# Side-chain replacements in a minibinder for an ArsR family regulator

The target was an ArsR family transcriptional regulator from the TACK group.

Target sequence: MGLKIRLIKDEEVLLEIPISVAEWSRENLESEMNMIEEEFQKFSRIFSALSNETCMKMMWRFMMKEDSSLRFAELMQSLNLNPKIVWENLGRLSECGFLEKIGRGRYRCSEFGRKAFMLMGLAMRQILDAIEEI

Starting binder: QNESSLSKREITSILSAAAPAAVFLLLEERRRLEEEGEEDSTLRAEIELDDGGKTITITIEVPVNN

All structures and binding changes described here were computed by a prediction model, not measured.

1. The mutant Leu43Lys/Arg44Pro, modelled against the target, showed a large loss in affinity. In the binder's first strand, Leu43 had rested against target Lys9, and Arg44 had paired backbone to backbone with target Ile8. The mutant could not be placed reliably. Proline lacks an amide hydrogen and may have disrupted the pairing, while the new lysine may have repelled Lys9.

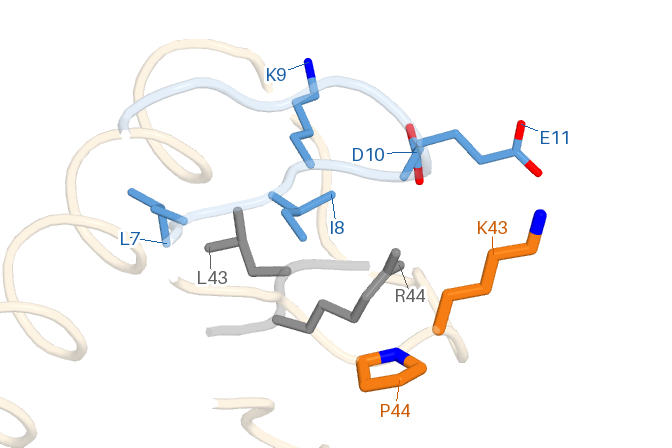
Leu43Lys and Arg44Pro overlaid on the earlier pose near target Ile8, Lys9 and Asp10, with old side chains gray, new ones orange and target residues blue. Each close-up shows one of several predicted models, with close polar atoms joined by dashes; a bond that most other predictions lack is treated as absent in the text.

2. With Ile47Met and Lys54Tyr, predicted binding got worse. Strand residue Ile47 had only grazed target Leu3 and Lys4, and loop residue Lys54 had grazed target Ile134. The mutant's position was uncertain, and such marginal contacts did not explain the loss.

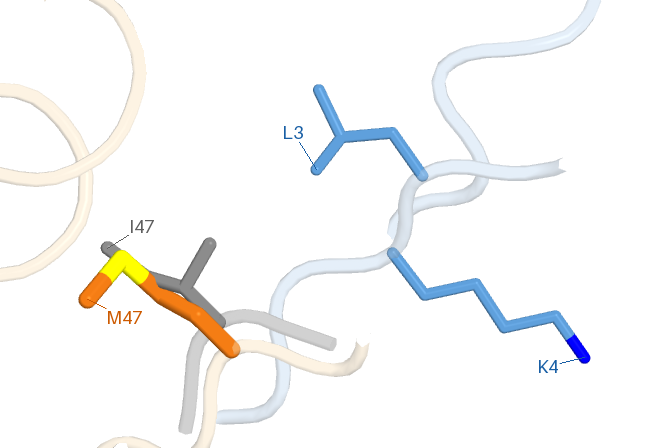
Ile47Met overlaid on the earlier pose beside target Leu3 and Lys4.

3. When the binder took on Val23Ile, the computed result was essentially no change in binding. This helix position kept its contacts with target Leu50, Leu119 and Met120 and reached Ala116, while binder Pro20 lost Met120. The hydrophobic patch apparently had room for another carbon, but the starting design remained the incumbent.

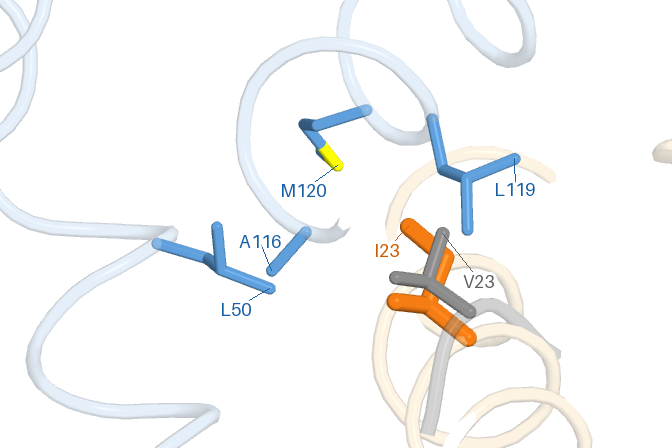
Val23Ile among target Leu50, Ala116, Leu119 and Met120.

4. Computationally, the binder carrying Ser16Gly bound comparably to the incumbent. Both residues at this helix position only brushed target Met120 and Ile127, suggesting that the serine hydroxyl contributed little. The replacement was not kept.

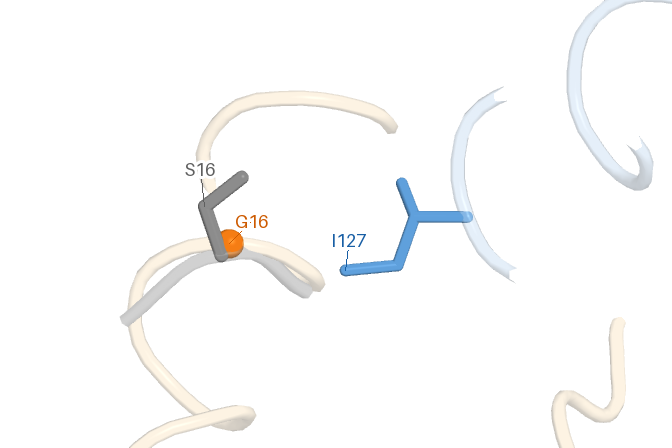
Ser16Gly near target Ile127.

5. All told, the Glu28Ile/Glu46Arg mutant was predicted to bind more weakly, and its placement was doubtful. Glu28, in the helix, had formed a salt bridge with target Lys42, and Glu46, in the first strand, with target Arg6. Both acids were removed and a positive charge was put opposite Arg6, so either site could have been responsible.

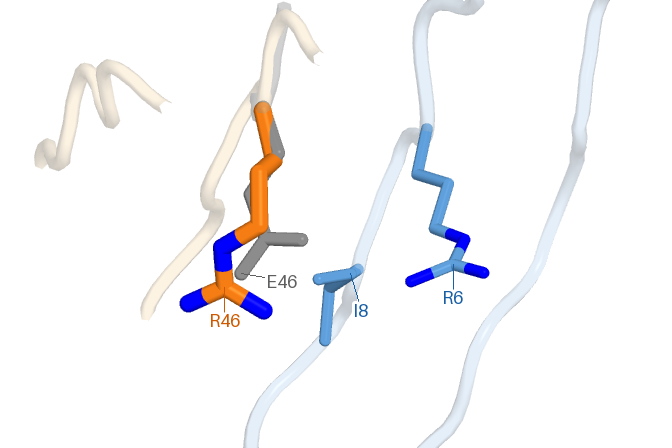
Glu46Arg beside target Arg6 and Ile8.

6. Pro20Val with Ile60Leu strengthened predicted binding, and this mutant became the incumbent. Val20 kept proline's contacts with target Phe47, Leu50 and Met120, while supplying the amide hydrogen that a regular helix uses. In the second strand, Leu60 retained target Ala123 and added Leu122. A more regular helix or fuller hydrophobic packing may have helped, but the two were not separated.

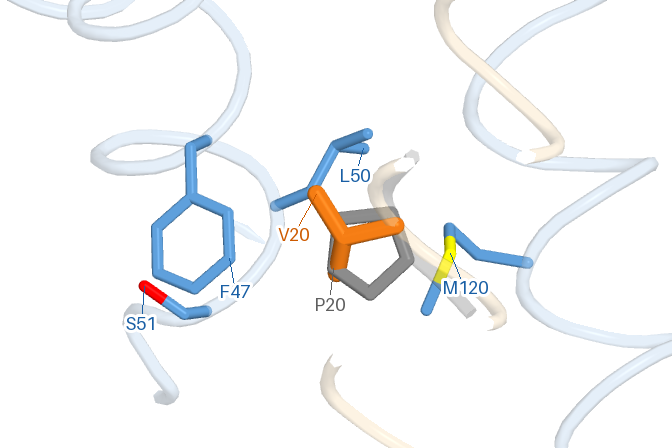
Pro20Val beside target Phe47, Leu50, Ser51 and Met120.

7. The mutant Val23Ile/Lys54His, modelled against the target, showed a gain in affinity, and both replacements were carried forward. Ile23 touched the same target residues as valine now did. His54 lay against target Ile134, whereas lysine had hydrogen-bonded to the backbone of target Glu133. The earlier neutrality of Val23Ile pointed toward the histidine, although the surroundings of position 23 had since changed.

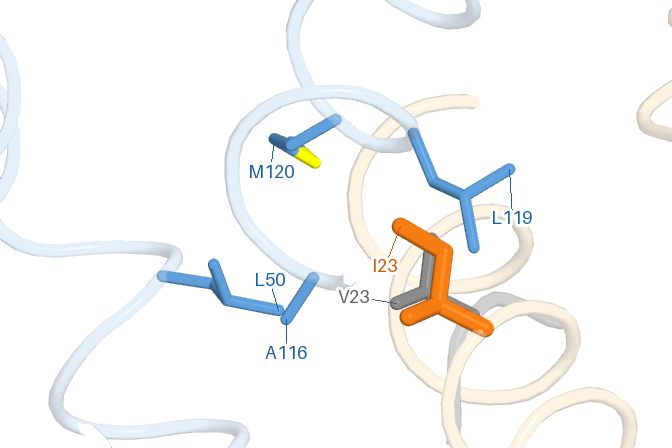
Val23Ile with target Leu50, Ala116, Leu119 and Met120.

8. As for Lys8Glu with Ala17Leu, predicted binding got far worse, and no dependable complex emerged. Both sites lay in the helix. Lys8 had leaned on target Ile131 and Ile134 and donated a hydrogen bond to the latter's backbone, which a charged glutamate cannot do. Ala17 had contacted target Phe47, where leucine may have been too bulky.

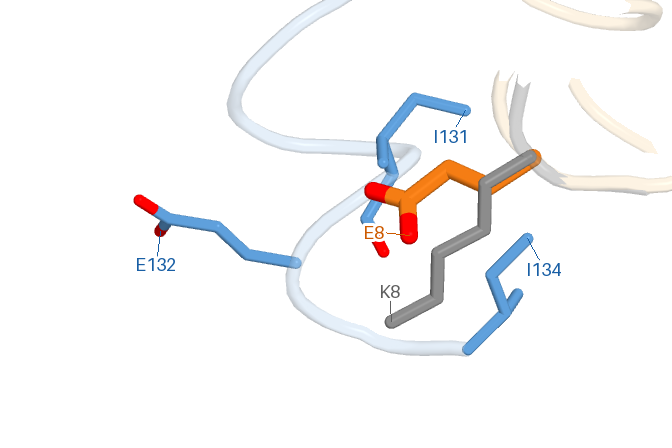
Lys8Glu overlaid on the earlier pose near target Ile131, Glu132 and Ile134.

9. On taking Ile23Leu and Glu29Gln, the binder suffered a large computed loss of binding. Gln29, in the helix, preserved glutamate's contacts with target Leu7 and Leu14. Leu23 kept target Ala116 and Leu119 but lost Leu50 and Met120, and the second strand also gave up contacts. Position 23 seemed to prefer the β-branched shape of valine or isoleucine, though the lost charge at 29 may also have mattered.

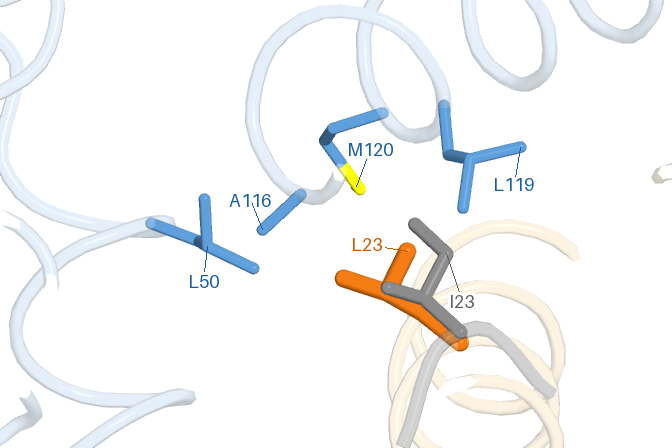
Ile23Leu among target Leu50, Ala116, Leu119 and Met120.

10. In the computation, the binder carrying Leu26Ile and Glu34Lys compared favorably with the incumbent and replaced it. Of these helix residues, Ile26 met target Leu7 and Leu119 more lightly than leucine had. Glu34 had lacked a steady partner, whereas Lys34 formed a salt bridge with target Glu111. The new charge pair was the likelier benefit, but it was not tested alone.

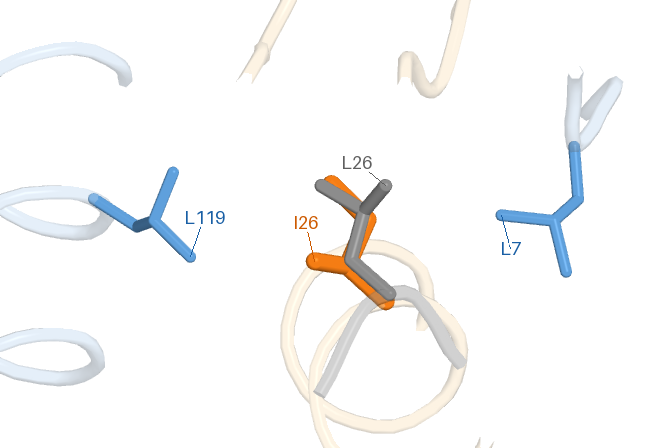
Leu26Ile near target Leu7 and Leu119.

11. Overall, the Leu27Ile/Leu60Ile mutant was predicted to bind far more weakly. Helix residue 27 still met target Phe112, Ala116 and Leu119, but the return to isoleucine at 60 gave up target Leu122. Binder Ile23 also lost target Leu50, and binder Val62 lost target Lys115. Moving the side-chain branches may have unsettled the packing nearby.

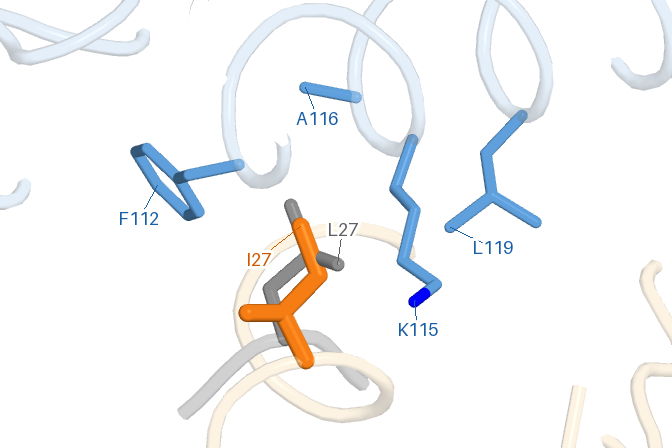
Leu27Ile beside target Phe112, Lys115, Ala116 and Leu119.

12. Arg30Lys with Thr57Arg weakened predicted binding. In the helix, Arg30 had formed a salt bridge with target Glu111 while lying against the like-charged target Lys115. Lysine lost the bridge yet stayed beside Lys115, plausibly keeping the repulsion without the compensation. In the second strand, Thr57 had skimmed target Gln126, and arginine found no lasting partner.

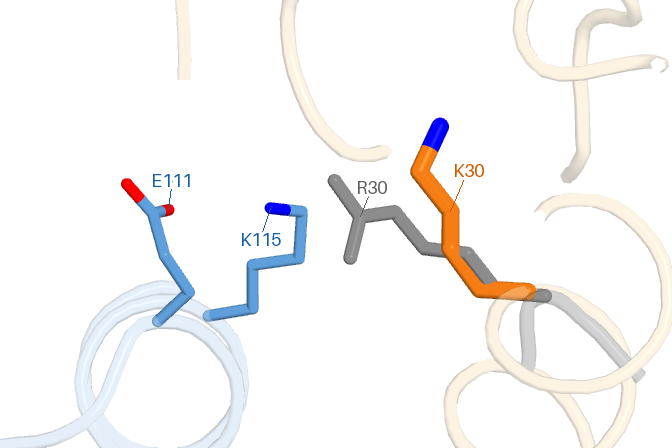
Arg30Lys near target Glu111 and Lys115.

13. The mutant Thr12Ile/Leu27Ile, modelled against the target, showed a large loss in affinity. Ile12, in the helix, met target Ile131 more firmly than threonine had, but Ile27 lost target Leu119. Binder Lys8 lost its hydrogen bond and binder Glu28 its salt bridge. Leu27Ile had now accompanied two large predicted losses, which implicated it without isolating it.

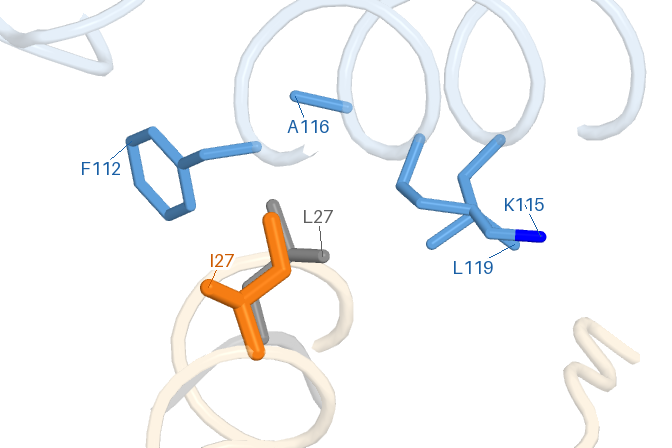
Leu27Ile with target Phe112, Lys115, Ala116 and Leu119.

14. With Leu49Met, predicted binding stayed about where it was, and the incumbent stood. Leucine, in the first strand, had rested on target Met1 and Leu3, whereas methionine only skirted target Gly2 and Leu3. Close packing at this end of the target chain appeared dispensable.

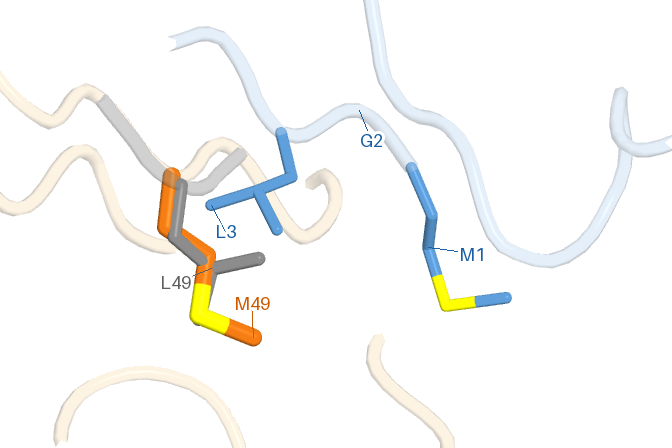
Leu49Met near target Met1, Gly2 and Leu3.

15. When the binder took on Arg30Ile, the computed result was an improvement in binding, and the replacement was kept. Isoleucine gave up the bridge to target Glu111 but, unlike lysine, removed the positive charge beside target Lys115, and it settled against target Phe112. Binder Leu27 exchanged target Ala116 and Leu119 for Phe98, while binder Ile26 closed on Leu119. Hydrophobic contact and relief of repulsion presumably outweighed the lost bridge.

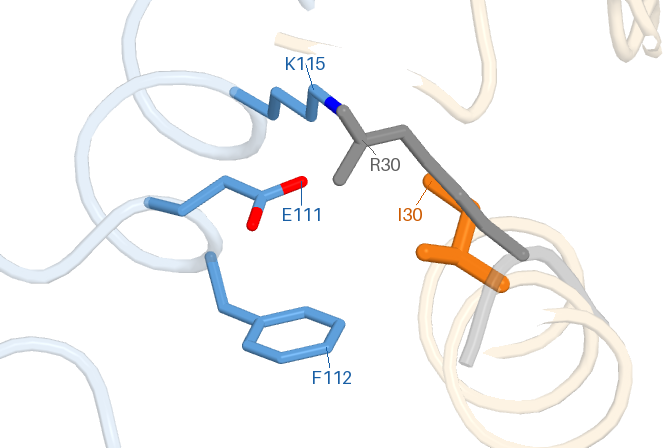
Arg30Ile near target Glu111, Phe112 and Lys115.

16. Computationally, the binder carrying Arg44Phe and Ala45Tyr bound far less well than the incumbent. Phe44 kept the backbone pairing with target Ile8 but lost arginine's packing against it. Ala45 had scarcely reached target Arg6, whereas tyrosine pressed on Ile5, Arg6 and Leu7. The binder helix meanwhile lost target Leu14, Leu15 and Phe98, suggesting that the added bulk displaced it.

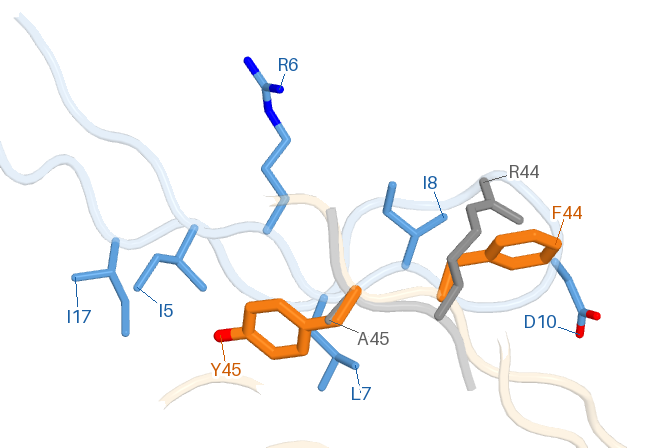
Arg44Phe and Ala45Tyr beside target Ile5, Arg6, Leu7 and Ile8.

17. Taken together, Ala17Pro and Leu49Phe were predicted to make binding far weaker, and the mutant's orientation was unresolved. Ala17 had lightly touched target Phe47, and Leu49 had rested on target Leu3. Proline may have distorted the helix, or the rigid phenyl ring may have fitted poorly where flexible methionine had been tolerated.

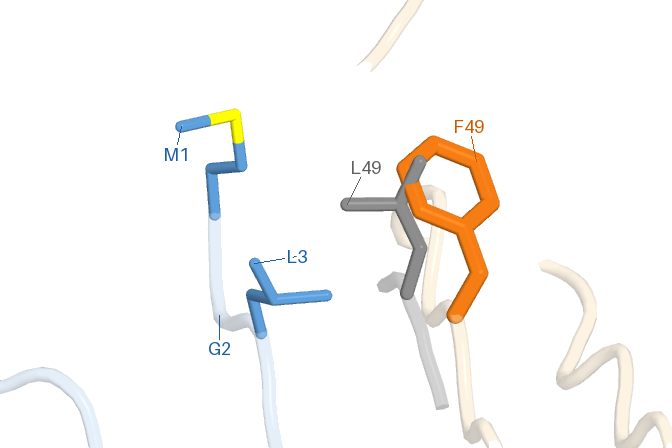
Leu49Phe overlaid on the earlier pose near target Met1, Gly2 and Leu3.

The best design overall was mutant 15, which carried Pro20Val, Val23Ile, Leu26Ile, Arg30Ile, Glu34Lys, Lys54His and Ile60Leu. It was predicted to bind far better than the starting design, with a confidently modelled interface.

Final binder: QNESSLSKREITSILSAAAVAAIFLILEEIRRLKEEGEEDSTLRAEIELDDGGHTITITLEVPVNN

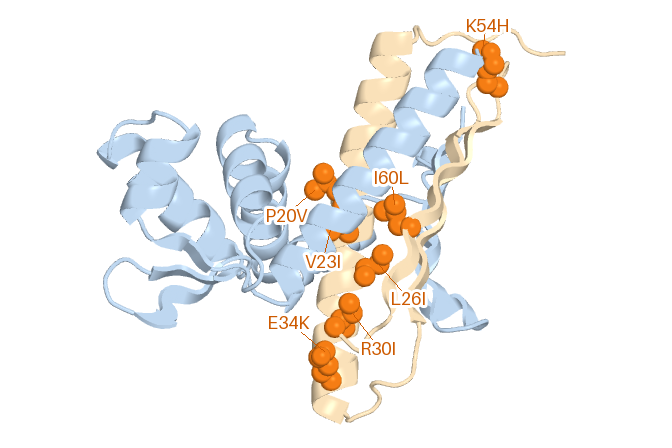
The final complex, with the target pale blue, the binder pale orange and the side chains that differ from the start as orange spheres.

The predictions favored a hydrophobic binder face against the target's helices: Val20 and Ile23 at target Leu50 and Met120, Phe24 at target Phe43 and Ile46, Leu27 and Ile30 at target Phe112, and Leu60 at target Leu122 and Ala123. They also favored regular backbone pairing between binder residues 42–50 and the target's N-terminal strand. Around these surfaces, the preferred designs matched charges, with binder Glu28 opposite Lys42, Glu46 and Glu48 opposite Arg6, and Lys34 opposite Glu111. Binder Lys8 and His54 covered target Ile134.

The clearest thing to avoid was a positive charge at binder position 30, beside target Lys115. On the less certain evidence of paired replacements, the predictions also disfavored leucine at 23, isoleucine at 27, proline at 44, leucine or proline in place of Ala17, aromatic bulk at 44 and 45, and charge reversal at 8 or 46.